Engineer: The target is a GntR family transcriptional regulator from Clostridia, possibly one domain of it: MLLRIEFESDIPIYMQIKNQIIEGIALGMLKEGDELPSIRQLASDFGINLHTVKKAYDILKDEGFLNVHRRKGYVVTKNATADDNFIESLKKEIHPILANAYCRGMTQDEILRICKEILEQFKNKV
The starting binder is a nanobody: DVQLVESGGGLVQPGGSLRLSCAASGFTFSLKVMGWFRQAPGKEREFIGAINVSSGRTFYAVSVKGRFTISRDNSKNTLYLQMNSLRPEDTAVYYCAADRNVIFGPRSRSAYWGQGTLVTVSS
Where does it sit?

Analyst: On the target's N-terminal M1 to L3, the stretch from L27 to P37, and the helix carrying D45 and F46. The binder's CDR3 pairs backbones with the N-terminus, its framework F37 and F47 cover target L2, and its CDR2 meets target L27 to M29. Numbering is sequential along each chain, with no antibody scheme. All structures and outcomes here are computed predictions, not measurements.

Engineer: Is the design with F104L and S110L favourable for binding?

Analyst: No, it is predicted to be unfavourable, so the start remains the current lead. In CDR3, F104 rests against target M1 and pairs backbones with M1 and L3, while S110 only grazes target Q41 and D45. The mutant cannot be placed reliably, and neither mutation can be blamed alone.

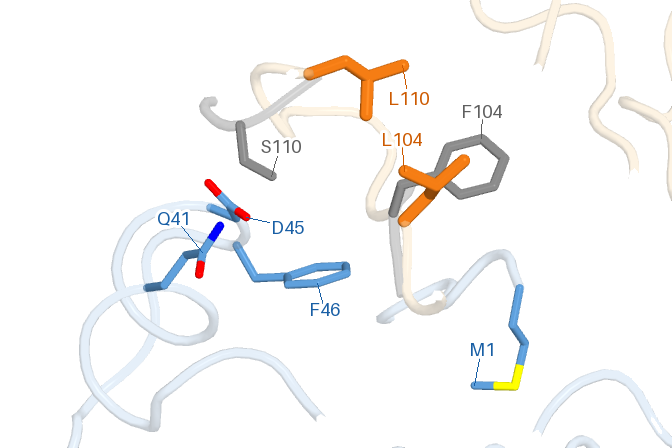
F104L and S110L beside target M1, Q41, D45 and F46, with old side chains gray, new ones orange and target residues blue. In every panel, a dashed line is a polar contact in that particular model; a bond that most other predictions lack is treated as absent in the text.

Engineer: What do I103F and G105V do to the interaction?

Analyst: They are predicted to tighten it, and this design becomes the current lead. In CDR3, F103 keeps isoleucine's contacts with target M1, L3 and P37, gives up I21, L36 and F46, and adds L30. Where glycine hardly reached the target, V105 packs against L42 and F46. Binder F104 and P106 also gain target L2, though binder V102 loses its backbone hydrogen bond to M1. Fuller coverage of this hydrophobic patch may explain the gain, which belongs to the pair.

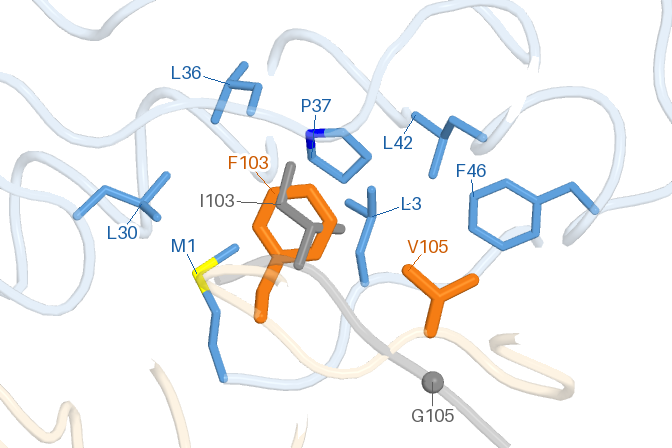
I103F and G105V among target M1, L3, L30, L36, P37, L42 and F46.

Engineer: Would F103V with S110F make the binder better?

Analyst: Probably not; its predicted binding is far worse. No dependable pose emerges. Valine may be too short to fill F103's place among target M1, L3, L30 and P37, or a bulky ring at 110 may sit badly beside the target's polar Q41.

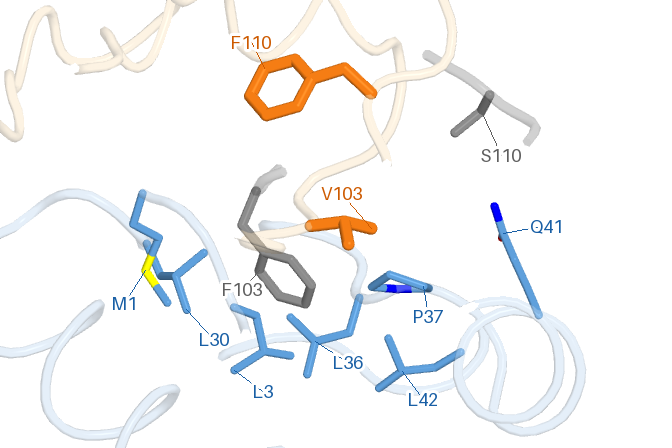
F103V and S110F laid onto the earlier design's pose, with target M1, L3, L30, P37 and Q41.

Engineer: If the current lead acquires S108A, which way does binding move?

Analyst: Sharply downward, the prediction says. S108 in CDR3 only brushes target D45, yet the alanine design has no trustworthy placement. The contacts don't explain so large a drop; perhaps the hydroxyl helps shape the loop.

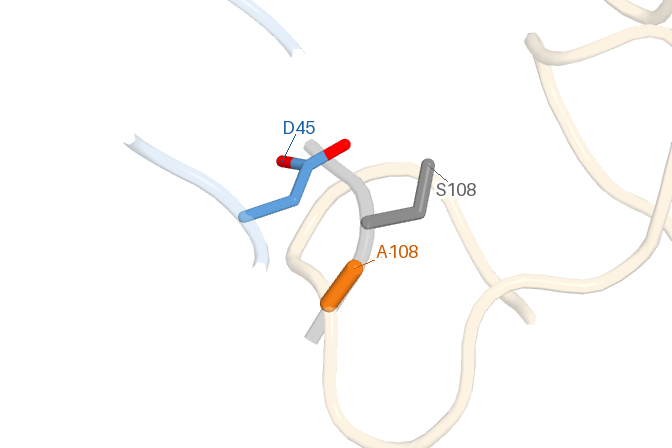
S108A next to target D45.

Engineer: Is R109P worth making?

Analyst: Probably not; binding is predicted to fall steeply. R109 lies at the edge of target S44 and D45, and with proline the pose becomes uncertain. Little direct contact is at stake, so proline may instead restrict the CDR3 backbone unsuitably.

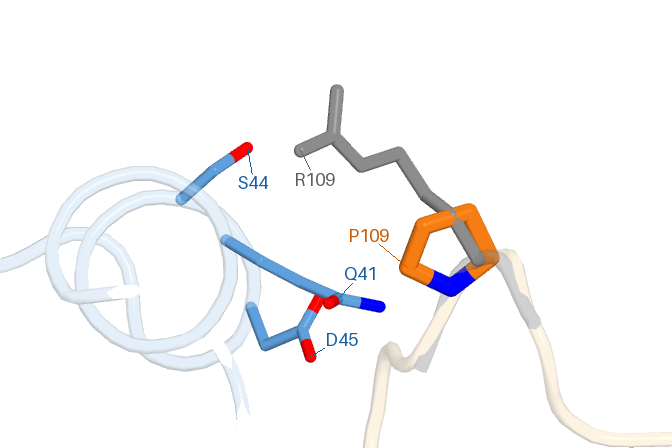
R109P near target Q41, S44 and D45.

Engineer: Is V105L likely to harm binding or help it?

Analyst: It is expected to harm it badly. V105 sits against target L42 and F46, whereas leucine yields no convincing complex. Both are hydrophobic, which suggests that leucine's extra length or different branching fits poorly.

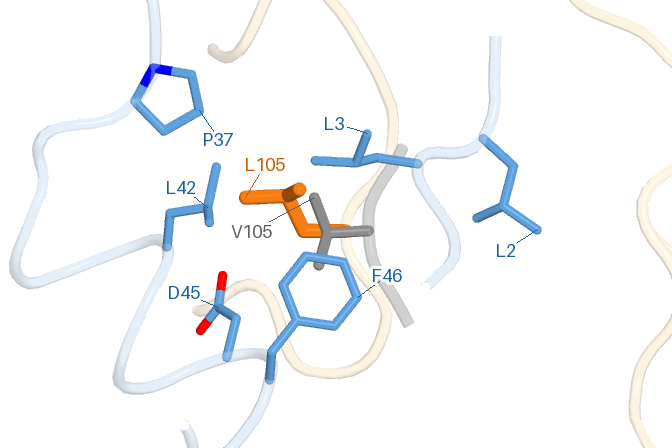
V105L with target L2, L3, P37, L42, D45 and F46.

Engineer: Could you say whether F103I with V105Q is favourable?

Analyst: It is strongly unfavourable in the prediction, with no reliable pose. Position 103 returns to its starting isoleucine, and a long polar side chain replaces the valine facing target L42 and F46. Burying an amide there could be costly, but the loss of the ring may also matter.

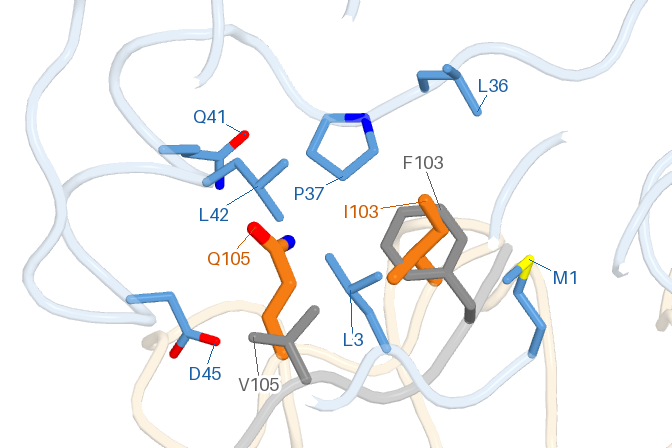
F103I and V105Q with target M1, L3, L36, P37 and L42.

Engineer: Say what A50Q does to the interaction.

Analyst: It loosens the modelled interaction. A50 in CDR2 scarcely meets target M1 and M29, and glutamine hydrogen-bonds to the backbones of both. However, binder F47 loses its packing against target M1 and L2, and binder N52 loses its bond to the M29 backbone. The larger side chain seems to displace more useful contacts than it makes.

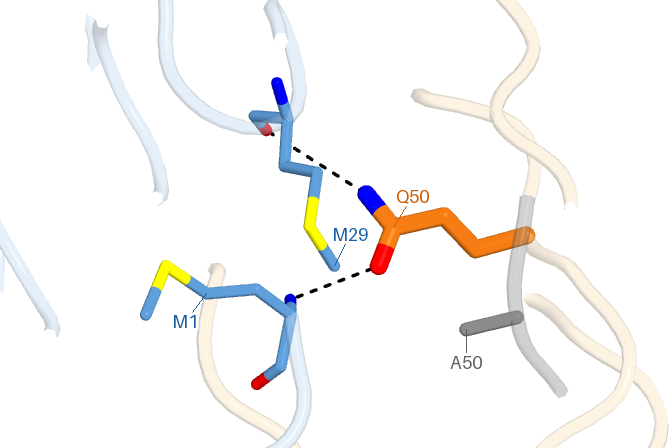
A50Q beside target M1 and M29.

Engineer: Would R57G with F104Y improve the binder?

Analyst: Probably not; computed binding is much worse, and the binder's position is unresolved. Glycine removes the CDR2 side chain lying against target G28, while tyrosine adds a hydroxyl to the ring lying against target L2. Either could be responsible.

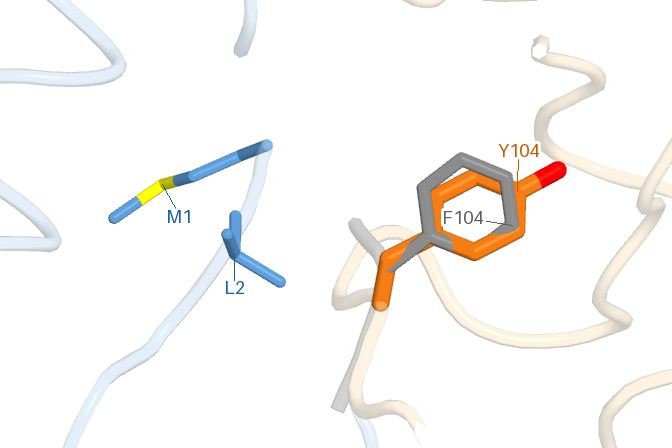
F104Y beside target M1 and L2.

Engineer: Suppose the current lead takes on S55H. Where does binding go?

Analyst: Upward, by prediction, and this design becomes the current lead. S55 in CDR2 already touches target K31. Histidine keeps that contact and adds a hydrogen bond to target D34, so a longer polar side chain plausibly suits this charged loop.

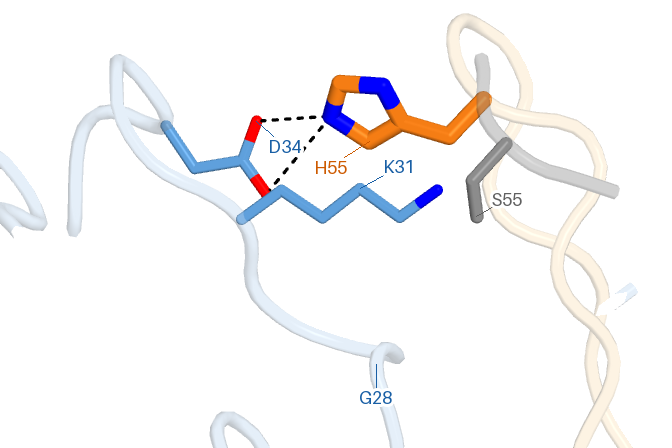
S55H with target G28, K31 and D34.

Engineer: How about F59H? Is it worth it?

Analyst: Probably, yes. A gain in binding is predicted, and the mutation joins the current lead. F59 in CDR2 lies against target L27 and M29; histidine holds both and also reaches M1. A smaller, more polar ring may settle better there, though no new hydrogen bond appears.

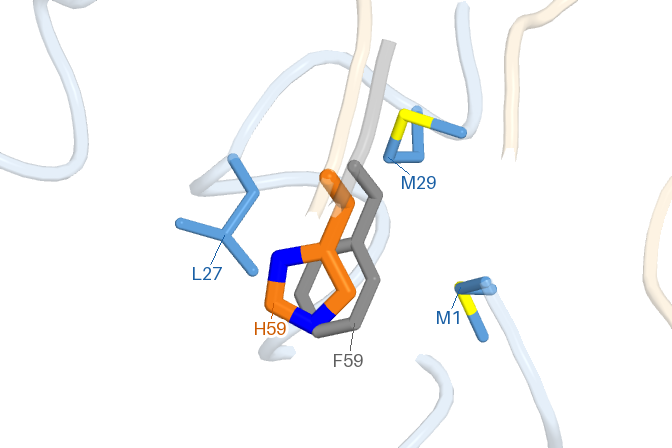
F59H with target M1, L27 and M29.

Engineer: Are F104T and S108Y together likely to help or harm?

Analyst: Severe harm is predicted, with no credible pose. Threonine removes the ring against target L2, at the position that pairs backbones with M1 and L3. Tyrosine adds bulk near target D45. Their effects cannot be separated.

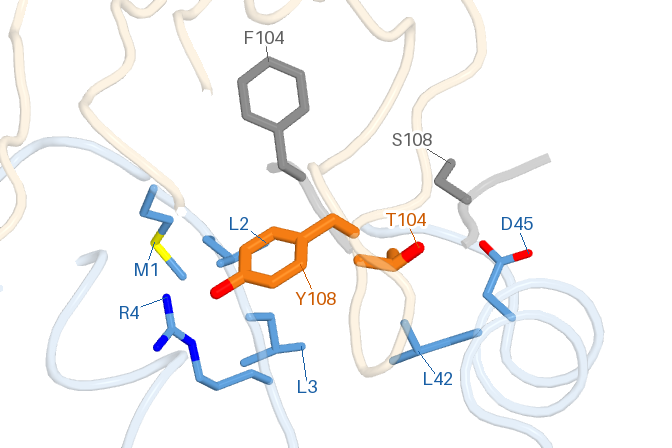
F104T and S108Y laid onto the earlier design's pose, with target M1, L2, L3 and D45.

Engineer: Is S108A favourable now that the current lead carries H55 and H59?

Analyst: No, it is predicted to be unfavourable here too. Alanine packs against target D45, which serine only skims, but binder R109 loses its backbone hydrogen bond to D45. That fits the idea that serine supports the local loop shape.

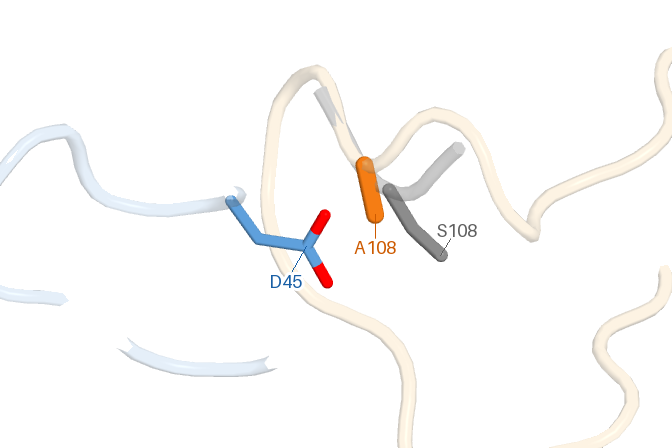
S108A beside target D45.

Engineer: What happens to the interaction with V33E and R57K?

Analyst: It is predicted to loosen greatly. In CDR1, E33 hydrogen-bonds to the backbone of target M1, which valine hardly contacts. But K57 loses arginine's bond to the target L27 backbone and its close packing with G28 and M29. Binder N52 also loses its bond to M29, and binder H59 its contact with L27. Lysine may be a poor substitute for arginine's broad guanidinium group, though the new charge at 33 could also disturb the fit.

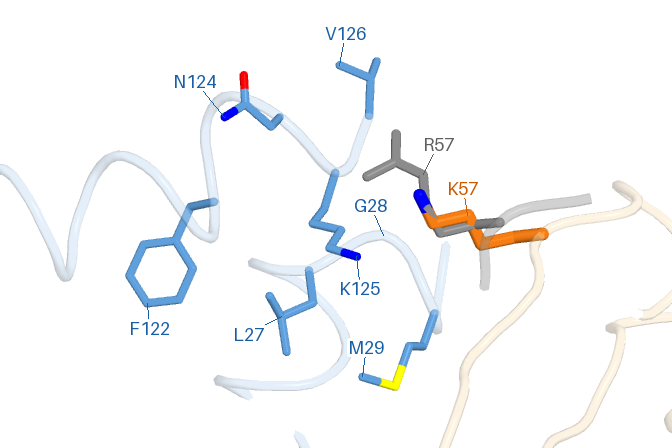
R57K with target L27, G28, M29 and V126.

Engineer: Would S108A and R109P together make a better binder?

Analyst: Probably not; modelled binding is far worse. A108 again packs against target D45, but the backbone bond from 109 to D45 disappears, as expected for proline, which has no amide hydrogen. Binder F47, H59 and V102 lose packing with target M1, L27 and D34 respectively. New contacts, including a bond from binder N52 to target D34, apparently don't compensate.

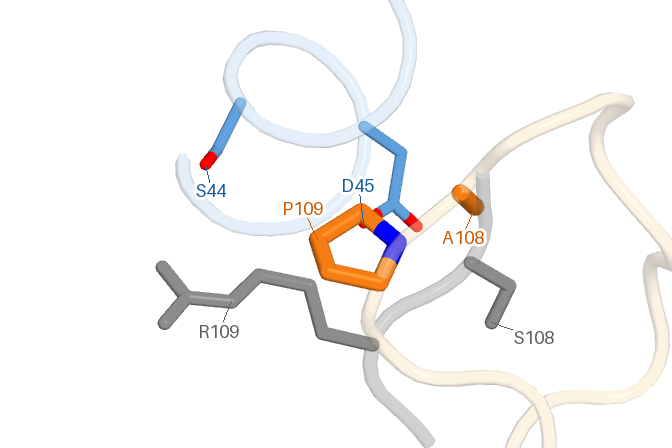
S108A and R109P beside target S44 and D45.

Engineer: Which design is best overall?

Analyst: The one carrying S55H, F59H, I103F and G105V. It is predicted to bind far better than the start, with a confidently modelled interface: DVQLVESGGGLVQPGGSLRLSCAASGFTFSLKVMGWFRQAPGKEREFIGAINVSHGRTHYAVSVKGRFTISRDNSKNTLYLQMNSLRPEDTAVYYCAADRNVFFVPRSRSAYWGQGTLVTVSS

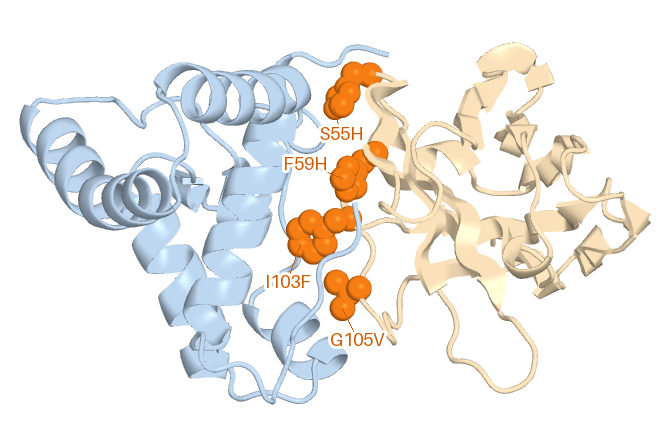
The whole final complex, with the target pale blue, the binder pale orange and side chains that differ from the start as orange spheres.

Engineer: So what does this target want from a binder?

Analyst: The predictions favour a closely fitted hydrophobic CDR3. Binder F103 sits among target M1, L3, L30 and P37, and the compact V105 covers target L42 and F46. Binder F104 pairs backbones with the N-terminus and joins P106 and framework F47 around target L2.

In CDR2 they favour polar side chains that can also pack. N52 and R57 hydrogen-bond to the target backbone at M29 and L27, and H59 meets target M1, L27 and M29. H55 rests against target M29 and K31, although its bond to D34 is absent from the final model. Along the target's helix, the binder's R109 backbone bonds to D45 and its S110 to Q41.

They disfavour glutamine at binder position 50, leucine at 105, alanine at 108 and proline at 109. Keeping R57, F104 and S110 also looks prudent, though these are only changed alongside other mutations. A lightly touching residue is not necessarily free to change, and a new hydrogen bond may not pay if neighbouring contacts are lost.